# Mutating a minibinder against a predicted N-acetyltransferase

The target was a predicted N-acetyltransferase from Eubacteriales.

Target sequence: MIFEGDGFYVDLIGDDDFGEITSVYNSNKGFLARHIGKCIVTEDWVKSEVDCMRKLHFSYCKIVESSTGKLAGIIEFKIEKETYLSLLMLNSEYKSKGCGIEVYKAFEKYAKERGSLCIRIDVVAGYNDKVYSFWRRNGFMEFKNAKLKWGKKILPAVIMKKSLL

Starting binder sequence: MSDDEEFSDYTIAKVEIGASPGGVRVTLTPAEDDDDDDDDDILLIFDPDGAPLARRFTRAVEAAIAASPDGSVSYSEVEELLEEVERAAQ

Modelled complex:
């Protein structure tokens, strides 16, 4: 267990988790299409993603509902003086229940306890106003405009940061 | 805007590699020698199986920046480096 909040905990993934992780990605079809360019992902794809993140020294973690033991989501990050939060994704059945904000608050506390001075995220602009608004409500401010280039596709994005000081 | 023309005037002063949802991100930071704040960072996204390619590309760009007299390289040179790394991997 890496950190916990009210009704959930966050831990490193184990070998038995890939099926449920695959289900989390596949419950987020809009995200898959927009950010990954896929309709669906496989367990093998997820294993490749995890291997890739570990080689970059990112933590790839599960979010587990404590009462059921169900995998509610995924969180990816690298703790440093400027912590990078690259993914916070909930299974669609856990959305709209306030789980996202509670997970973020617990993560922010954990990052601050580990000596982080700020947190960075990257948000695709114009994709989903709810995502942008979520981060603004959590105190993130725009830092720099960016473009994501994936093959020939170019998507507008914004780098956002929150000071922990 | 869907191709290299958007970035044709860019010069790149820094390159970093990191995670992106569903893969690897290589971030190209434009030179900020001007007060022109219109040049965006360019986040090149590689699929997870492209991670070795992304790492080699990042090293090539780093080396080119380090060898440059003014500490930057053109975006077209960056694209040429990517093509070279791609060919070497085949």
């Amino acid at each position: 267990m890496i950190f916990e909040g009210d009704g959930f905990y966050v831990d490193l993934i184990g070998d038995d988790d890939f099926g449920e992780i695959t289900s989390v990605y596949n419950s987020n079809k809009g995200f898959l299409a927009r950010h990954i360019g896929k309709c669906i992902v496989t367990e093998d794809w997820v294993k490749s993603e995890v291997d890739c993140m570990r080689k970059l020294h990112f933590s790839y973690c599960k979010i587990v509902e404590s009462s059921t033991g169900k995998l509610a989501g995924i969180i990816e990050f690298k703790i440093e003086k400027e912590t990078y939060l690259s993914l916070l994704m909930l299974n669609s059945e856990y959305k709209s229940k306030g789980c996202g904000i509670e997970v973020y608050k617990a993560f922010e506390k954990y990052a601050k306890e580990r000596g982080s001075l700020c947190i960075r995220i990257d948000v695709v602009a114009g994709y989903n106003d709810k995502v942008y608004s979520f981060w603004r409500r959590n105190g993130f401010m725009e830092f720099k405009n960016a473009k994501l280039k994936w093959g020939k596709k170019i998507l507008p994005a914004v780098i956002m940061k929150k000071s922990l000081l | 805007m869907s191709d290299d023309e958007e970035f044709s005037d860019y010069t790149i002063a820094k390159v970093e590699i990191g995670a992106s949802p569903g893969g690897v991100r290589v971030t190209l930071t434009p030179a900020e020698d001007d007060d022109d704040d219109d040049d965006d960072d360019i986040l090149l996204i590689f699929d997870p199986d492209g991670a070795p390619l992304a790492r080699r590309f990042t090293r090539a760009v780093e080396a080119a920046i380090a060898a440059s007299p003014d500490g930057s390289v053109s975006y077209s040179e960056v694209e040429e480096l990517l093509e070279e790394v791609e060919r070497a991997a085949q």

All structures and outcomes described here were computed, and none was measured in an experiment.

## Pro21 to Thr

Changing binder Pro21 to Thr made the modelled interface deteriorate sharply. The loop proline had rested against target Phe31 and Leu87, whereas the variant could not be placed with confidence. Proline restricts the backbone, so this design may have depended on a stiff loop. The starting sequence remained the baseline.

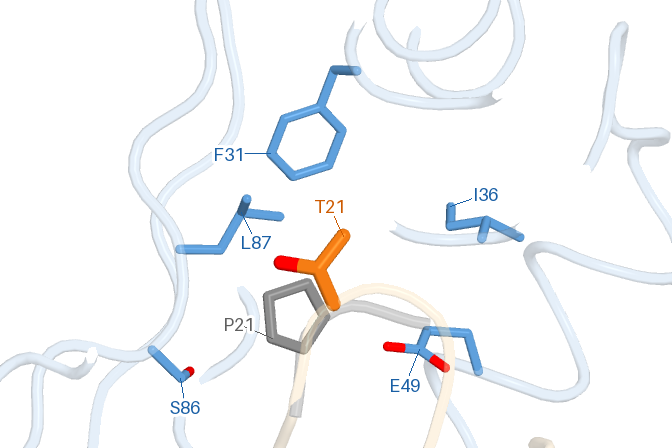
Pro21 to Thr near target Phe31 and Leu87, with the old side chain gray, the new one orange and target residues blue. The close-ups each come from a single predicted structure, whose polar contacts are dashed; the discussion ignores those that don't recur across predictions.

## Arg55 to Lys

With Arg55 to Lys in the binder's second helix, the modelled interface improved. Arginine had grazed the target's own Lys55; lysine grazed both that residue and Leu56, while binder Tyr75 lost its hydrogen bond to target Lys149. These contacts do not explain the gain. The variant became the baseline.

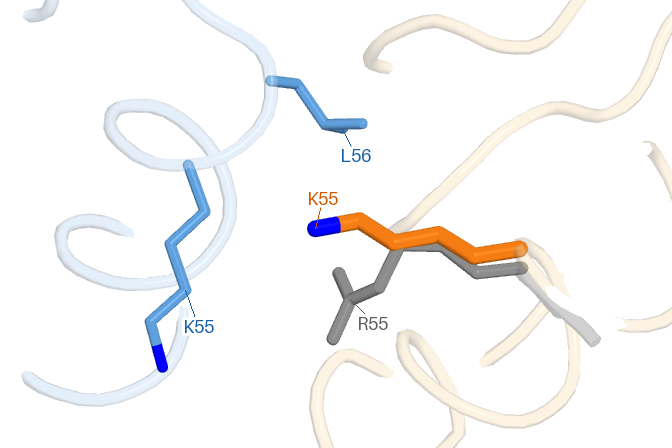
Binder Arg55 to Lys beside target Lys55 and Leu56.

## Pro48 to Arg

Pro48 to Arg caused a large deterioration and was discarded. This loop proline had lain against target Ser48 and Glu49, and no reliable arrangement emerged without it. Arginine might pair with glutamate, but a compact, rigid residue apparently suited the site better.

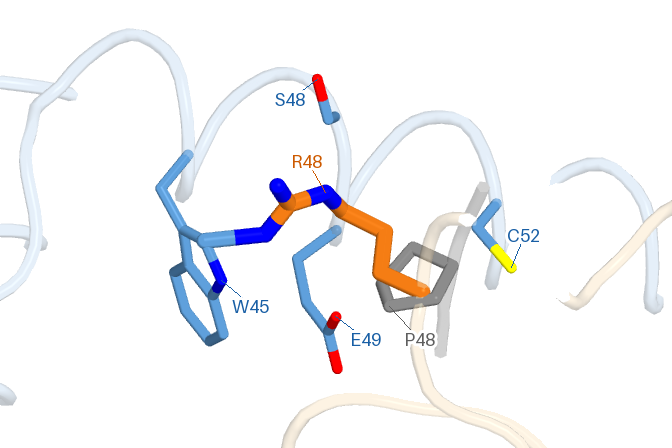
Pro48 to Arg near target Trp45, Ser48 and Glu49.

## Gly50 to Asp

Gly50 to Asp left the modelled interface about the same. Neither residue at this loop position made lasting contact with the target. Hydrogen bonds appeared from binder Asp49 to target Ser48 and from binder Tyr75 to target Lys149, without evident benefit. The baseline stayed.

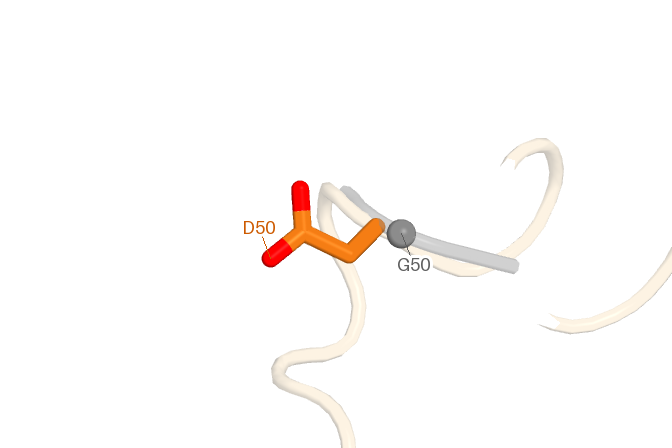
Gly50 to Asp, with no target residue near enough to be drawn.

## Leu44 to Trp

The modelled interface improved when Leu44, in the binder's third strand, became Trp. Both side chains packed against target Lys149, and binder Ile42 now joined in. A broad aromatic ring can cover a lysine's hydrocarbon stem and attract its charge, which may explain the gain. Trp44 entered the baseline.

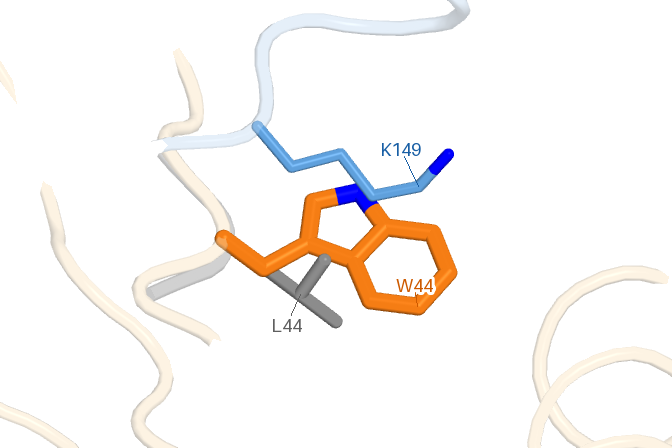
Leu44 to Trp against target Lys149.

## Glu6 to His

Glu6 to His, in the binder's first helix, made little difference and was not kept. Glutamate had formed a salt bridge with target Lys147, while histidine found no steady partner. That bridge therefore seemed dispensable.

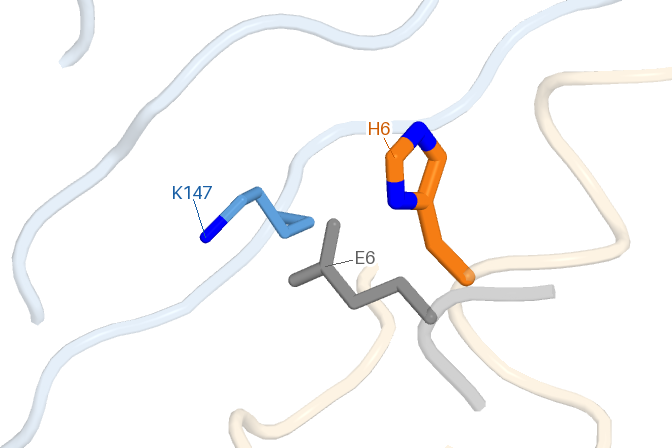
Glu6 to His near target Lys147.

## Asp4 to Glu and Gly23 to Arg

Combining Asp4 to Glu with Gly23 to Arg made the modelled interface much worse, and both were dropped. Helical Asp4 had formed a salt bridge with target Lys149, and the backbone of Gly23, in the second strand, had hydrogen-bonded to target Glu49. The variant's position was uncertain. Crowding by arginine is plausible, but neither mutation was isolated.

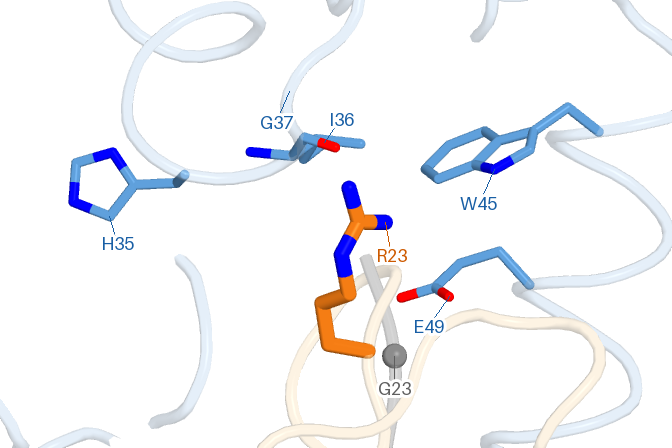
Gly23 to Arg, laid onto the earlier design's pose, near target Ile36, Trp45 and Glu49.

## Asp3 to Phe

A steep deterioration followed Asp3 to Phe in the first helix. Aspartate had only brushed target Lys152 and Ile154, yet the variant had no dependable placement. A large hydrophobic ring may fit this edge poorly, though the old contacts say little about why. The baseline kept Asp3.

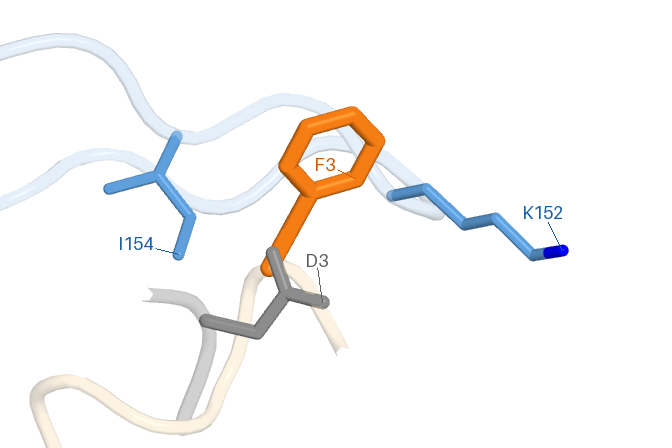
Asp3 to Phe near target Lys152 and Ile154.

## Ala19 to Pro and Pro48 to Phe

Ala19 to Pro together with Pro48 to Phe made the modelled interface deteriorate severely. Ala19, in the first strand, had nestled against target Met53 and Phe58, while Pro48 had lightly touched target Trp45, Ser48 and Glu49. No convincing complex emerged. Proline can disrupt a strand and phenylalanine adds bulk, so either could have been responsible. Neither was kept.

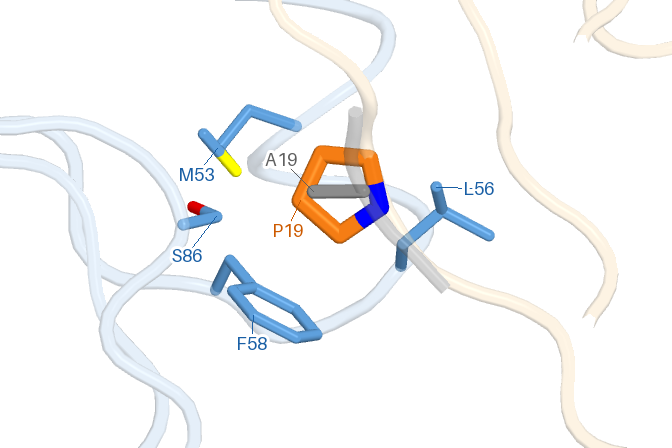
Ala19 to Pro near target Met53, Leu56 and Phe58.

## Pro21 to Thr and Ala51 to Val

Pairing Pro21 to Thr with Ala51 to Val improved the modelled interface. Thr21 preserved the packing against target Phe31 and Leu87 and added a hydrogen bond to target Glu76. In the second helix, Ala51 had scarcely reached target Cys52, whereas the larger valine packed against target Cys52, Lys55 and Leu56. Binder Gly23 lost its backbone bond to target Glu49.

Thr21 alone had fared badly in the starting design, so its effect seemed to depend on the surrounding sequence. Val51 was never tried alone, and the credit cannot be divided. Both joined the baseline.

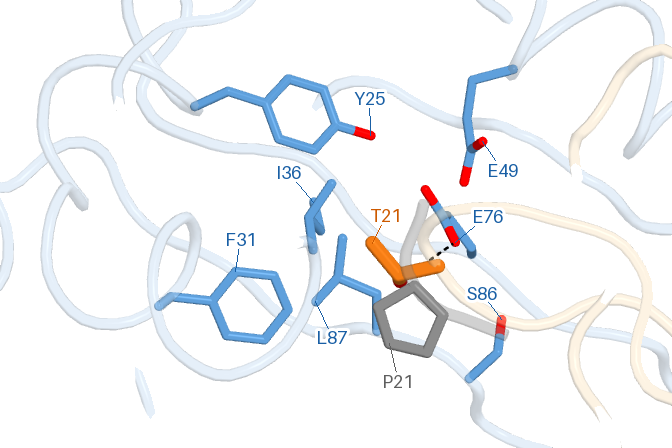
Pro21 to Thr near target Phe31, Glu76 and Leu87.

## Asp38 to Glu and Glu83 to Asp

The modelled interface was essentially unchanged by Asp38 to Glu with Glu83 to Asp. The longer side chain at loop position 38 just reached target Lys144, while position 83, in the third helix, made no steady contact either way. Both swaps conserved charge away from the main contacts. Neither was adopted.

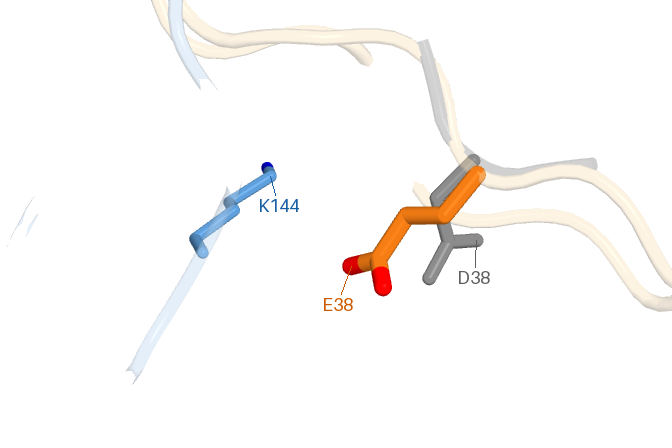
Asp38 to Glu near target Lys144.

## Ser20 to Ala and Pro48 to Arg

Ser20 to Ala with Pro48 to Arg brought a marked deterioration and was set aside. Strand position 20 skimmed target Glu49 and Met53 before and after. Arg48 added target Trp45 to proline's contact with Ser48, and binder Thr21 reached target Ile36. The added contacts do not explain the loss, though the earlier result for Arg48 alone makes it the likelier cause.

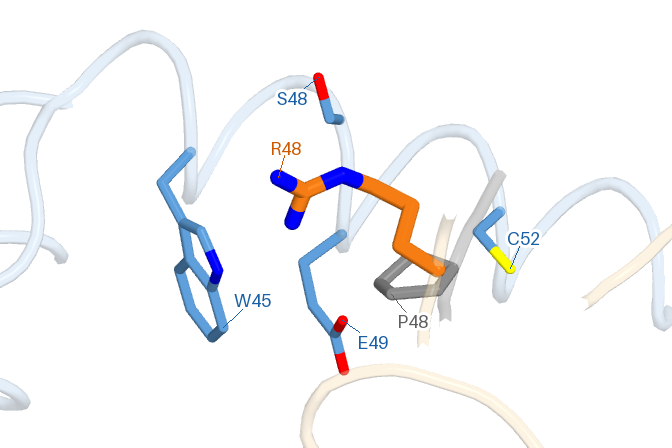
Pro48 to Arg beside target Trp45 and Ser48.

## Asp3 to Ser and Gly23 to Lys

With Asp3 to Ser and Gly23 to Lys, the modelled interface deteriorated greatly. Position 3 shifted from target Lys152 to Ile154. Gly23 had lain lightly against target Glu49 and Cys52, but lysine packed against Trp150 instead.

Binder Arg25 gained a salt bridge to target Asp122, and binder Ile45 met target Lys149. However, Thr21 lost its bond to target Glu76, and Pro48 and Val51 lost their packing against target Ser48 and Lys55, respectively. This suggests that the binder had shifted. The baseline stood.

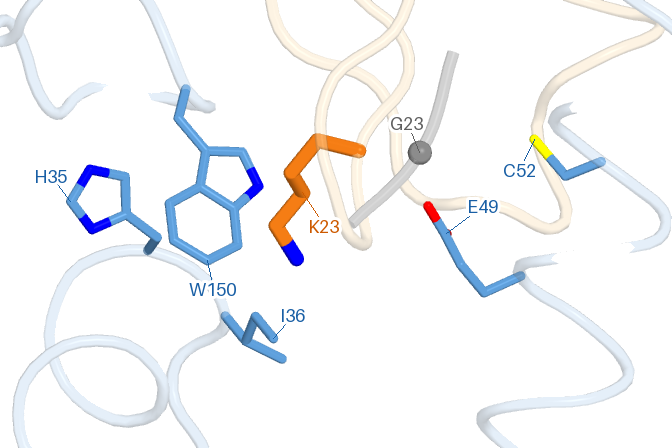
Gly23 to Lys among target Glu49, Cys52 and Trp150.

## Gly23 to Lys

On its own, Gly23 to Lys also made the modelled interface far worse, and it was rejected. Glycine's light contacts with target Glu49 and Cys52 gave way to an uncertain placement. Lysine was thus enough to cause a large loss, probably because this site has little room for a long side chain.

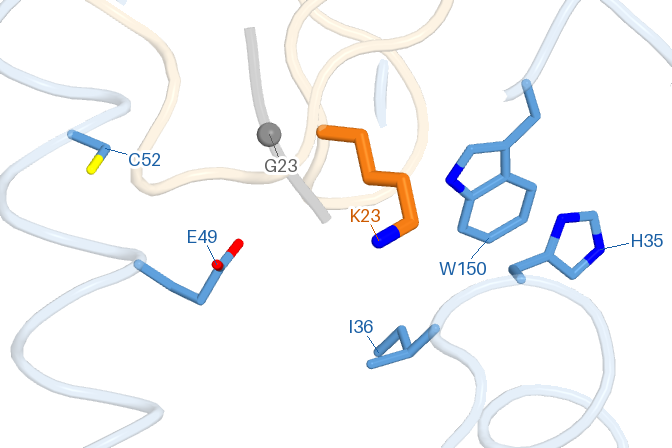
Gly23 to Lys near target Glu49, Cys52 and Trp150.

## Asp3 to Ser

The modelled interface held steady with Asp3 to Ser alone. Serine kept the packing against target Lys152 and added a hydrogen bond to its backbone. Given the phenylalanine result, being small and polar seemed to matter more here than being charged. The baseline was unchanged.

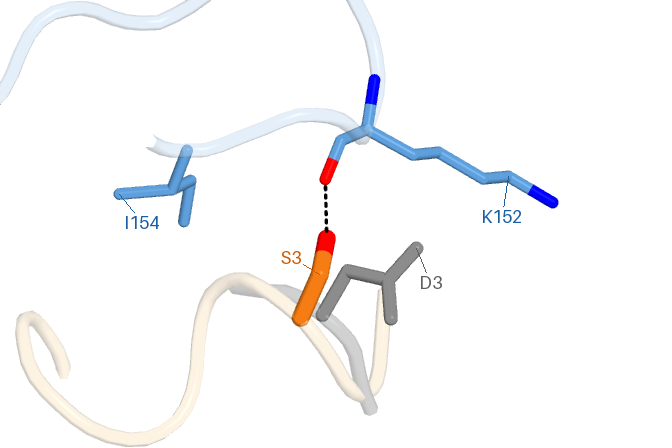
Asp3 to Ser near target Lys152 and Ile154.

## Ala19 to Glu

Ala19 to Glu made the modelled interface deteriorate drastically and was not retained. Alanine's methyl group had fitted against target Met53 and Phe58, whereas the variant could not be positioned reliably. This hydrophobic patch probably accommodates a larger, charged side chain poorly.

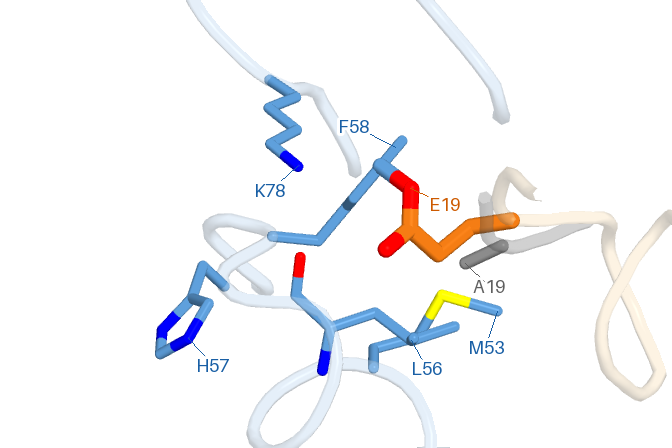
Ala19 to Glu near target Met53, Leu56 and Phe58.

## The final design

The best design carried Pro21 to Thr, Leu44 to Trp, Ala51 to Val and Arg55 to Lys. Its interface was confidently predicted and much improved over the start.

Final binder sequence: MSDDEEFSDYTIAKVEIGASTGGVRVTLTPAEDDDDDDDDDILWIFDPDGVPLAKRFTRAVEAAIAASPDGSVSYSEVEELLEEVERAAQ

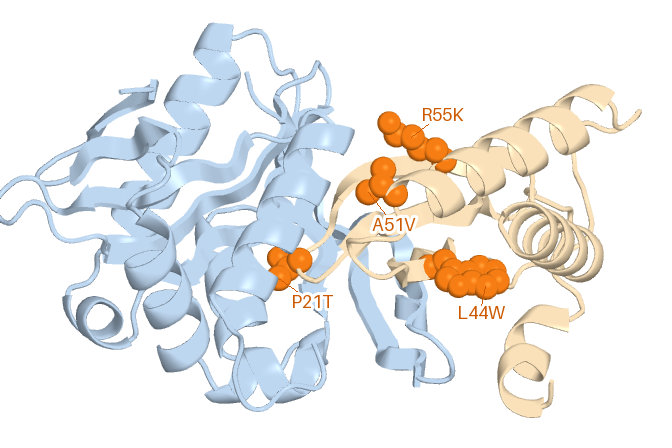
The final complex, with the target pale blue, the binder pale orange and the side chains that differ from the start as orange spheres.

## What the target wants from a binder

The predictions favor a binder strand, here Asp41 to Ile45, paired backbone to backbone with target Asn145, Lys147 and Lys149. Acidic binder residues at 4, 40 and 41 complement the target's lysines, though the charge at 6 appeared optional. Aromatic side chains suit this region too, with Trp44 against target Lys149 and Phe7 against target Lys147 and Ile154.

Around target Cys52, Met53, Leu56 and Phe58, the predictions favor modest hydrophobic side chains: binder Ile17, Ala19, Val24 and Val51. Binder Thr21, beneficial only in a pairing with Val51, touches target Phe31 and Leu87 and bonds to Glu76. Lysine was preferred to arginine at binder position 55, for unclear reasons.

The models also favor keeping binder Gly23 and Pro48, with a small polar residue at 3. They argue against long basic side chains at 23 or 48, glutamate at 19 and phenylalanine at 3, even where a nearby target residue looks like a suitable partner.